# Designing an antibody Fv against a Bdellovibrionales 2Fe-2S protein

The target, a 2Fe-2S iron-sulfur cluster binding domain-containing protein from a Bdellovibrionales bacterium, possibly one domain of it: MRDKVWVGEATGEKQDCETLTAVINGEKTSIPYDGKSSVLEAFISKGVDAPYSCQSGSCMACLGKVTQGKVYMDELYILSEDNVKAGECLTCQSFPAAKEVVINYDEV

The starting Fv, heavy and light variable domains: VH: EVQLVESGGGLVQPGGSLRLSCAASGFTISDDRIHWVRQAPGKGLEWVGAINADDDKTNYADSVKGRFTISADTSKNTAYLQMNSLRAEDTAVYYCARDDADSGYNYLDYWGQGTLVTVSS VL: DIQMTQSPSSLSASVGDRVTITCRASQVVRNFLAWYQQKPGKAPKLLIYAASSLQSGVPSRFSGSGSGTDFTLTISSLQPEDFATYYCQQSLYFRFTFGQGTKVEIK

The predicted pose of the binder on its target:
């Protein structure tokens, strides 16, 4: 099995996410998590107007910063290790792994 | 060298249908994204839609959603724009353009020369 | 949709002039901003991507600046081949939007 790329808080066990929050243009929106969607898919399904384009990990439009909790991706995609160290993830390829996860689209 | 060639434009009556082709050479369309952009005579540029040829994900402008369908045939290295229920306001030169995935910023680095679609009774 | 507003809509200039065109987005697009040049009867040509990166083969007299919502294209010394219409375009959101265009004409 390939190792996942973890972004956000380095400690603690993977937890089932209950609440996923977006910060976009200074506006905070929280949604309940459905247990299966990518971060971006979850926001879109609830009408959150998050930035995206390719949805394949090949562009940086969906880039967001994990400011609470943690997410994982199957690989780095177009990102560098520096992005990960800064807490940045491709939300179209990211899955939440903490009880509460906050993604800040303004801090990227 | 990267090239895109549109074809299939012509005169069509309102309510009619037309299919445009975008033949690519010098790159593999499944590695990148293909966009359609149109320009009405004397007007600016309007994005129509796009396709990821590797997984067939598509997005459309609201003005064409439900009437236009973008598809790709990777074996022919060609994208298509199927236009149905055409209206006079769809009259334009239609360009296809490449969105280079390696850049990460979704800019359109190569464009075809365009094909004219005229919707008139 | 994100509205992209260019200023001015047209301008007249002489060869050798410094030309400045502005583009304002109705909301933040970060640096996901491109500039295109289009001559009559021709396809658009990419000049600038990522707000300030010069596309290969584009003369260095073209430059782009700005981030967020306010962007500028500058031509430092206008040449005869630069008389054209210029468009900005945001690519942060999947519904790509273009500015209305700026026509640069010979004085």
């Amino acid at each position: 099995m390939r190792d996942k790329v973890w972004v956000g808080e380095a400690t603690g066990e993977k937890q089932d996410c209950e609440t996923l929050t977006a910060v976009i243009n200074g506006e905070k929106t929280s949604i309940p998590y459905d247990g299966k969607s990518s971060v971006l898919e979850a926001f879109i399904s609830k009408g959150v107007d998050a930035p995206y384009s390719c949805q394949s990990g090949s562009c940086m439009a969906c880039l967001g910063k994990v400011t609470q909790g943690k997410v994982y991706m199957d690989e780095l995609y177009i990102l560098s290790e520096d992005n990960v160290k800064a807490g940045e993830c491709l939300t179209c390829q990211s899955f939440p792994a903490a009880k509460e996860v906050v993604i800040n689209y303004d801090e990227v | 060298e990267v090239q895109l060639v549109e074809s299939g434009g012509g005169l069509v009556q309102p309510g009619g249908s037309l299919r445009l082709s975008c033949a690519a050479s010098g790159f593999t369309i499944s590695d990148d994204r293909i966009h359609w952009v149109r320009q009405a005579p004397g007007k600016g540029l309007e994005w129509v839609g796009a396709i990821n040829a590797d997984d067939d994900k598509t997005n459309y402008a609201d003005s064409v959603k439900g009437r236009f369908t973008i598809s790709a045939d990777t074996s022919k290295n060609t994208a298509y724009l199927q236009m149905n229920s055409l209206r006079a306001e769809d009259t334009a030169v239609y360009y296809c353009a490449r969105d280079d995935a390696d850049s990460g910023y979704n800019y359109l680095d190569y464009w075809g020369q365009g094909t004219l679609v005229t919707v008139s009774s | 949709d994100i509205q992209m507003t260019q200023s001015p809509s047209s301008l007249s200039a002489s060869v050798g002039d410094r030309v400045t065109i502005t583009c304002r987005a109705s909301q933040v697009v970060r640096n996901f901003l491109a500039w295109y040049q289009q001559k009559p009867g021709k396809a658009p040509k990419l000049l600038i991507y990522a707000a300030s990166s010069l596309q290969s083969g584009v003369p260095s007299r073209f430059s782009g600046s700005g981030s967020g919502t306010d962007f500028t294209l500058t031509i430092s010394s206008l040449q005869p081949e630069d008389f054209a219409t210029y468009y900005c375009q945001q690519s942060l959101y999947f519904r790509f939007t273009f500015g209305q265009g700026t026509k640069v004409e010979i004085k």

The site was mostly loop, centered on target Asp49 through Cys62. Light-chain CDR-L3 lay along target Ala50 to Ser53, CDR-L1 met Met60, Ala61 and Val108, and the heavy-chain loops covered the stretch from Cys54 to Met60. Numbering runs sequentially along each chain, without an antibody scheme. Every structure and binding outcome here came from computation, not experiment.

## CDR-L1 and the heavy-chain loops

The first variant, light-chain p.Val28Leu, left predicted binding about where it was. Valine had only grazed target Asn25, while the longer leucine rested against target Asp106. Elsewhere, heavy-chain Lys57 lost its hydrogen bond to the target Gln55 backbone. The starting design remained the current lead.

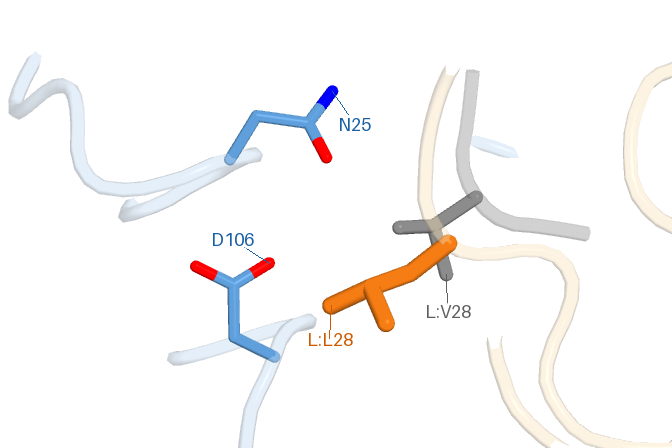
Light-chain p.Val28Leu near target Asn25 and Asp106, with the old side chain gray, the new one orange and target residues blue. Dashes in these pictures mark polar contacts in a single prediction; the description keeps to bonds found in a majority of the models.

Heavy-chain p.Asn52Trp and p.Asn106Thr together came out behind in the prediction. Tryptophan kept the hydrogen bond to the target Cys54 backbone and added packing on that residue. Threonine traded packing on target Cys59 for a hydrogen bond to Ser53, and CDR-L3 gained contacts with target Tyr52 and Ser53. These contacts did not explain the setback, and neither swap was tested alone. Both were dropped.

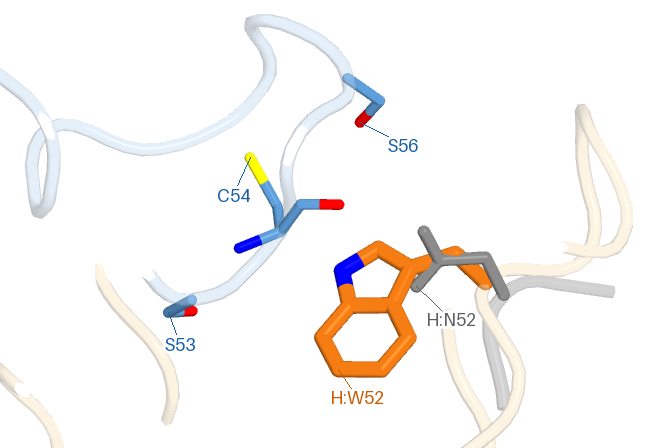
Heavy-chain p.Asn52Trp beside target Ser53, Cys54 and Ser56.

## CDR-L3 along target Asp49 to Ser53

Light-chain p.Tyr93Asn was predicted to weaken binding. The tyrosine had lain against target Ala50 and Pro51, whereas the small, polar asparagine only brushed Tyr52. Aromatic rings stack well on proline, so losing that cover was the likely cost.

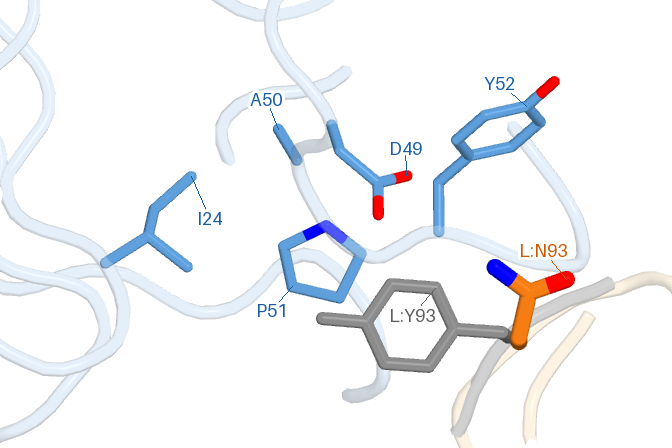
Light-chain p.Tyr93Asn with target Ile24 and Asp49 to Tyr52.

With light-chain p.Tyr93Arg, the modelled interaction got weaker too. Arginine formed a salt bridge with target Asp49, hydrogen-bonded to its backbone and still packed on Pro51, but no longer on Ala50. Nearby, contacts with target Ser53 appeared, while heavy-chain Asn52 lost its bond to Cys54 and light-chain Phe94 its packing on Tyr52. Both replacements suggested that this patch preferred a broad ring to polar partners, so tyrosine stayed.

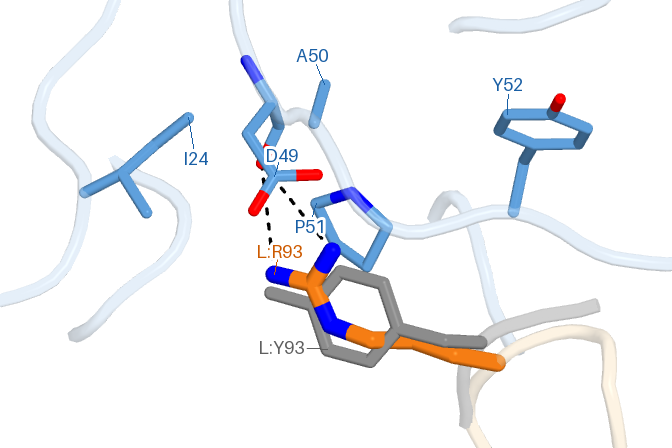
Light-chain p.Tyr93Arg with target Ile24 and Asp49 to Tyr52.

Pairing light-chain p.Leu92Met with p.Phe94Met was computed to be favorable. Met92 kept leucine's packing on target Pro51, gave up Ala61 and gained a backbone-to-backbone hydrogen bond with Tyr52. Met94 preserved phenylalanine's backbone bond to target Tyr52 and its packing on Tyr52 and Ser53.

The heavy-chain contacts shifted as well. Asn59 gained hydrogen bonds to target Tyr52 and Gln55, and Asn106 to Ser53, while Lys57 and Gly104 lost theirs to the target backbone. Flexible, unbranched methionines may have let the loops settle more comfortably, though neither could be credited individually. This variant became the current lead.

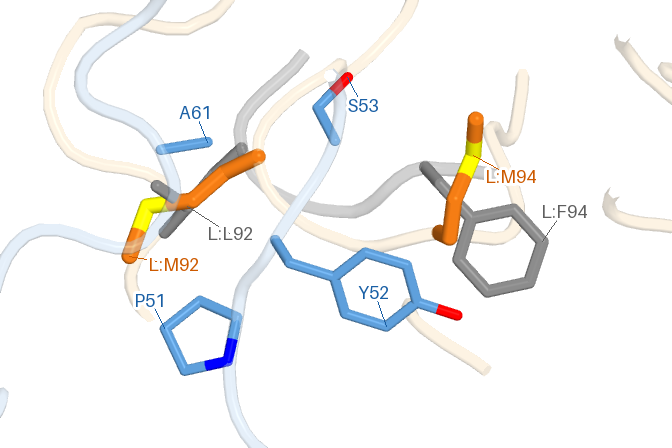
Light-chain p.Leu92Met and p.Phe94Met against target Pro51, Tyr52, Ser53 and Ala61.

## Around target Ser53 and the neighboring loop

Heavy-chain p.Asn106Pro came out ahead in the prediction. Asparagine had packed on target Ser53 and Cys59 and hydrogen-bonded to Ser53, and proline retained only the packing. Its compact ring may have fitted this spot while stiffening CDR-H3. The earlier threonine had offered the hydrogen bond without the Cys59 packing, which was consistent with packing mattering more, although it had arrived with another swap. Proline was carried forward.

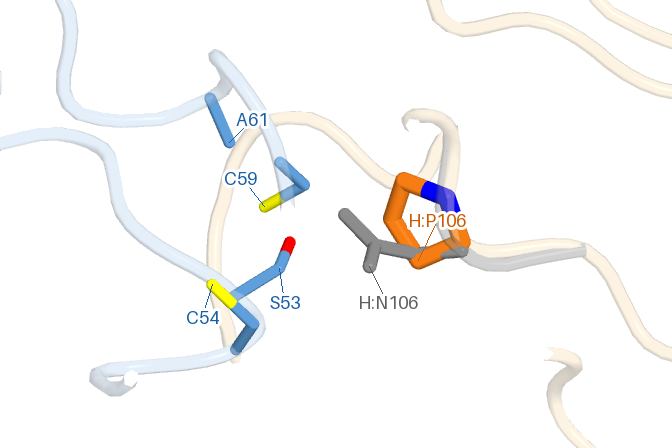
Heavy-chain p.Asn106Pro among target Ser53, Cys54, Cys59 and Ala61.

Light-chain p.Phe32Glu was predicted to weaken binding sharply. Phenylalanine had covered target Met60 and Ala61, and with glutamate the complex could not be modelled reliably, so no new contacts could be described. Putting a charge against this nonpolar patch was a plausible cause, and the swap was discarded.

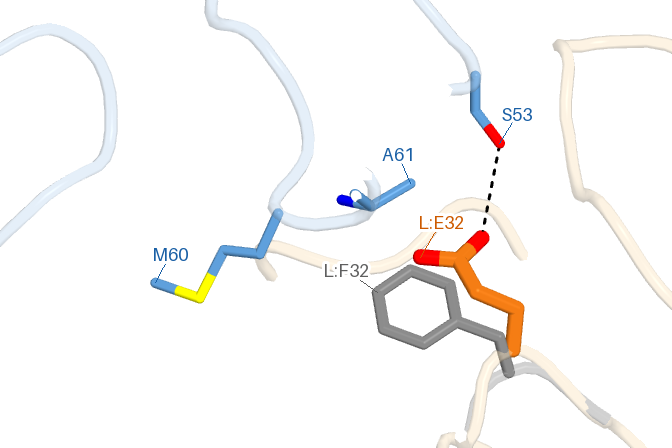
Light-chain p.Phe32Glu with target Ser53, Met60 and Ala61.

Combining heavy-chain p.Asn59Tyr and light-chain p.Gln27His made the modelled interaction much weaker. Tyrosine kept the hydrogen bond to target Gln55 but replaced the one to Tyr52 with packing. Histidine lost glutamine's hydrogen bond to target Asn25 and hardly reached it. Also gone were the bonds from heavy-chain Arg33 to target Ser58 and from the light-chain Ser91 backbone to target Ser53, along with heavy-chain Lys57's packing on Gln55. The polar network seemed broadly disturbed, but the blame could not be divided. Neither swap was kept.

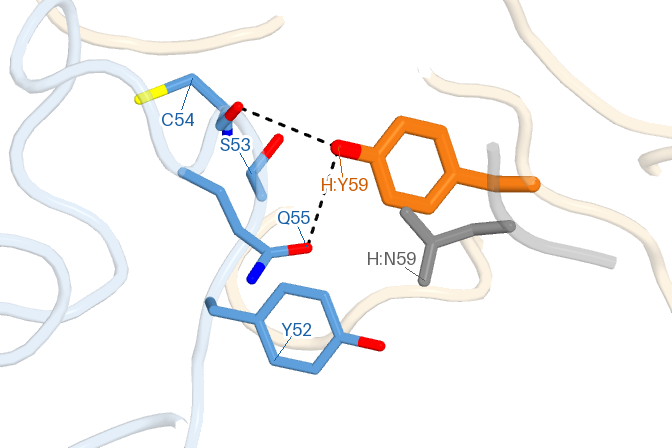
Heavy-chain p.Asn59Tyr alongside target Tyr52 to Gln55.

Light-chain p.Phe96Trp was predicted to strengthen binding. Phenylalanine had simply packed on target Ser53, whereas tryptophan hydrogen-bonded to it. The indole NH probably gave the serine a polar partner while preserving aromatic bulk. The current lead now included Trp96.

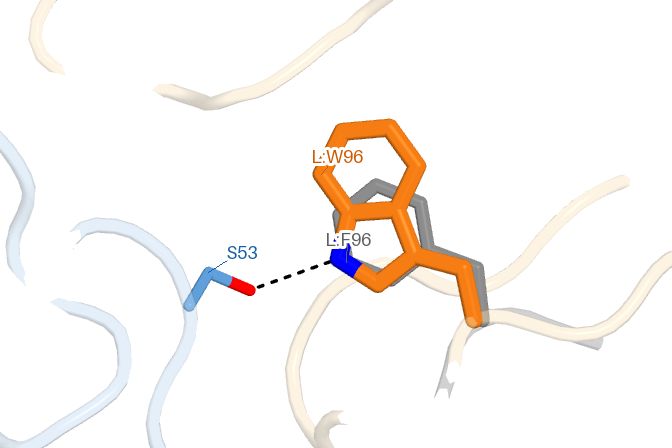
Light-chain p.Phe96Trp next to target Ser53.

## CDR-H3 and the target Met60 patch

Heavy-chain p.Tyr105Phe made no real difference to the prediction. Neither ring held a steady contact with the target, so the hydroxyl apparently had little to do there. Tyrosine was retained.

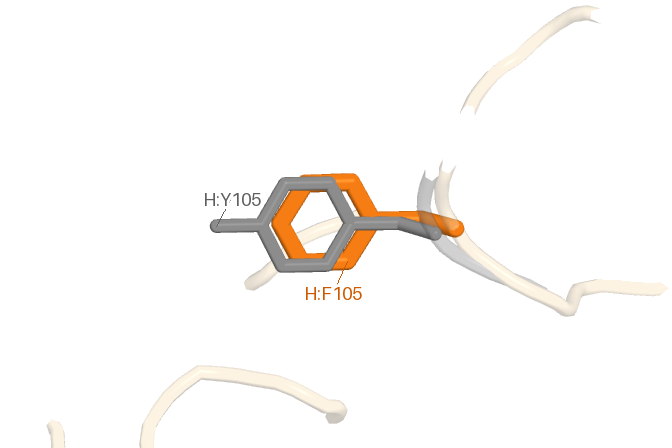
Heavy-chain p.Tyr105Phe, with no target residue close enough to draw.

Heavy-chain p.Gly104Arg came out level in the prediction. Glycine had only skimmed target Ser58, Cys59 and Met60. Arginine packed on Met60, made a backbone-to-backbone hydrogen bond with it and reached the target Ile78 backbone, but heavy-chain Pro106 lost its packing on Ser53. That loss, or the cost of ordering a long side chain, may have offset the gains. The swap was not adopted.

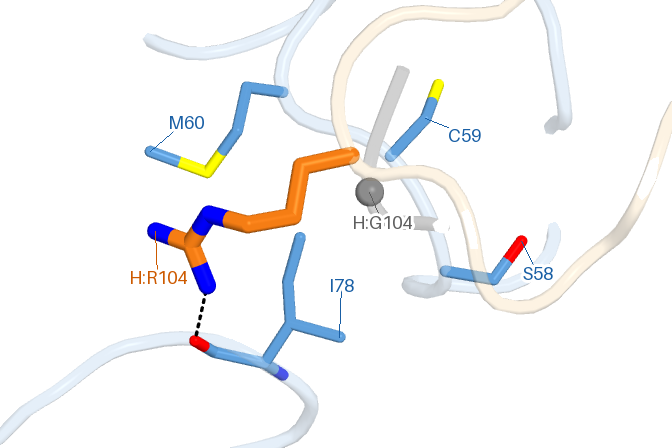
Heavy-chain p.Gly104Arg with target Ser58, Cys59, Met60 and Ile78.

For light-chain p.Phe32Tyr, the modelled interaction was essentially unchanged. Tyrosine preserved the packing on target Met60 and Ala61 and added hydrogen bonds to their backbone. Heavy-chain Lys57 also gained a salt bridge with target Glu41, and light-chain Met94 gained packing on Ser53. Set beside the glutamate variant, this suggested that the ring was what counted. Phenylalanine stayed.

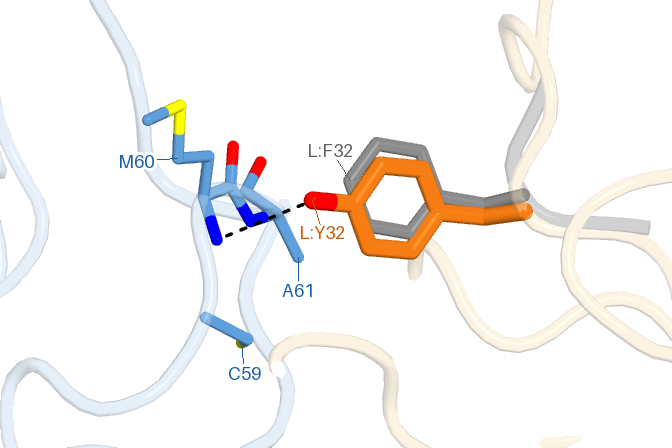
Light-chain p.Phe32Tyr over target Cys59, Met60 and Ala61.

## CDR-H1 and CDR-L1

Heavy-chain p.Arg33Leu with p.Tyr105Phe was computed to be neutral. Arginine had packed on target Cys54 and hydrogen-bonded to Ser58, while leucine scarcely met Cys54. Heavy-chain Asn52 also lost its bond to the Cys54 backbone, and position 105 again made no lasting contact. Since p.Tyr105Phe had been neutral alone, the arginine's contacts appeared dispensable. The current lead did not change.

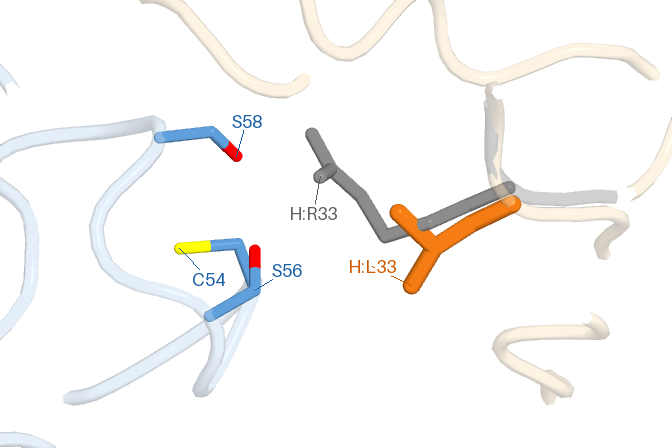
Heavy-chain p.Arg33Leu facing target Cys54, Ser56 and Ser58.

Light-chain p.Val28Ile neither strengthened nor weakened predicted binding appreciably. Both side chains just grazed target Asn25, and the salt bridge from heavy-chain Lys57 to target Glu41 appeared again without evident benefit. As with leucine, extra bulk at this peripheral position seemed to offer little, so valine remained.

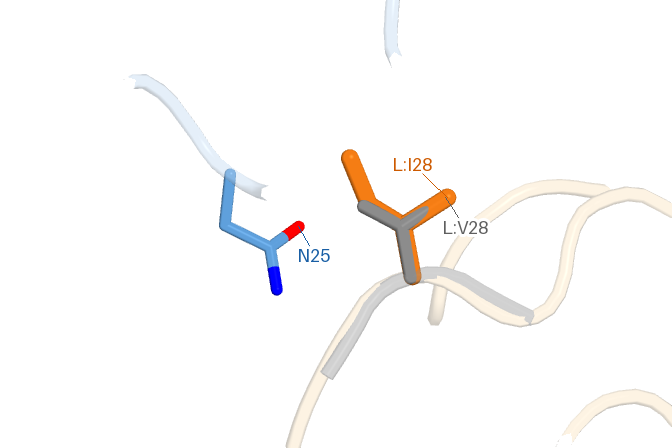
Light-chain p.Val28Ile near target Asn25.

Light-chain p.Arg30Leu was computed to be unfavorable. Arginine had hydrogen-bonded to the backbone of target Met60 and Ala61 while packing on Val108. Leucine made only glancing contact with Val108, and light-chain Gln27 lost its bond to target Asn25. Arginine's reach and its ability to donate hydrogen bonds to backbone carbonyls probably both mattered, and it was kept.

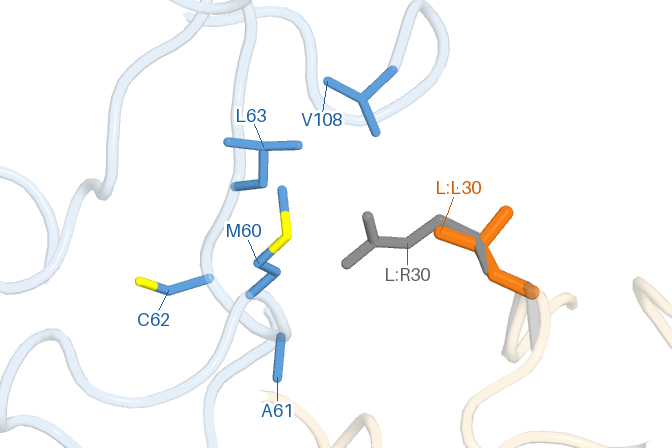
Light-chain p.Arg30Leu with target Met60 to Leu63 and Val108.

Heavy-chain p.Arg33Lys ran about even with the current lead in the prediction. Lysine still packed on target Cys54 but hydrogen-bonded to Ser56 in place of Ser58. Like the leucine result, this pointed to a tolerant position, and the swap was not taken up.

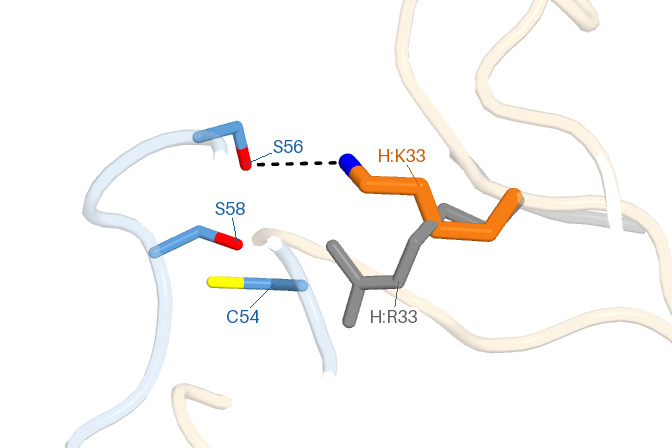
Heavy-chain p.Arg33Lys facing target Cys54, Ser56 and Ser58.

## The whole interface

The best design carried heavy-chain p.Asn106Pro and light-chain p.Leu92Met, p.Phe94Met and p.Phe96Trp. It came out far ahead of the start in the prediction, with a confidently modelled interface.

Its sequence: VH: EVQLVESGGGLVQPGGSLRLSCAASGFTISDDRIHWVRQAPGKGLEWVGAINADDDKTNYADSVKGRFTISADTSKNTAYLQMNSLRAEDTAVYYCARDDADSGYPYLDYWGQGTLVTVSS VL: DIQMTQSPSSLSASVGDRVTITCRASQVVRNFLAWYQQKPGKAPKLLIYAASSLQSGVPSRFSGSGSGTDFTLTISSLQPEDFATYYCQQSMYMRWTFGQGTKVEIK

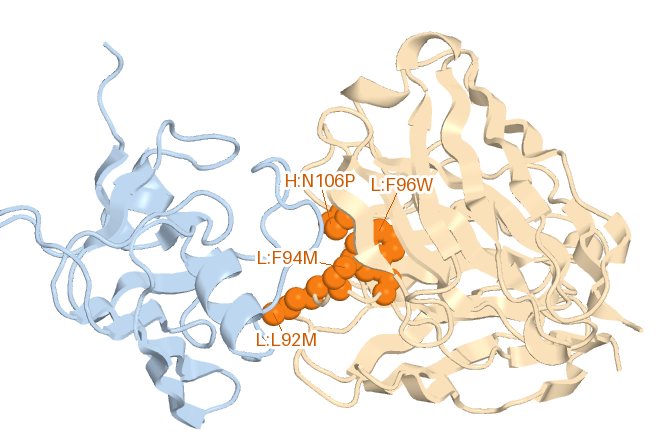
The final complex, with the target pale blue, the binder pale orange and side chains that differ from the start as orange spheres.

The predictions favored rings over the target's nonpolar patches: light-chain Tyr93 on target Ala50 and Pro51, and phenylalanine or tyrosine at light-chain 32 on Met60 and Ala61. They preferred methionines at light-chain 92 and 94, as a pair, with their backbones bonded to target Tyr52. Around target Ser53, they favored compact packing from heavy-chain Pro106 and an aromatic hydrogen-bond partner in light-chain Trp96. The target Met60 and Ala61 backbone suited a long donor, light-chain Arg30.

The predictions argued against glutamate at light-chain 32, asparagine or arginine at light-chain 93, and leucine at light-chain 30. They also supported keeping heavy-chain Asn52 and Asn59 and light-chain Gln27, though only on evidence from paired swaps. Light-chain 28 and heavy-chain 33, 104 and 105 tolerated the swaps tried, and an extra hydrogen bond or salt bridge was no guarantee of stronger predicted binding.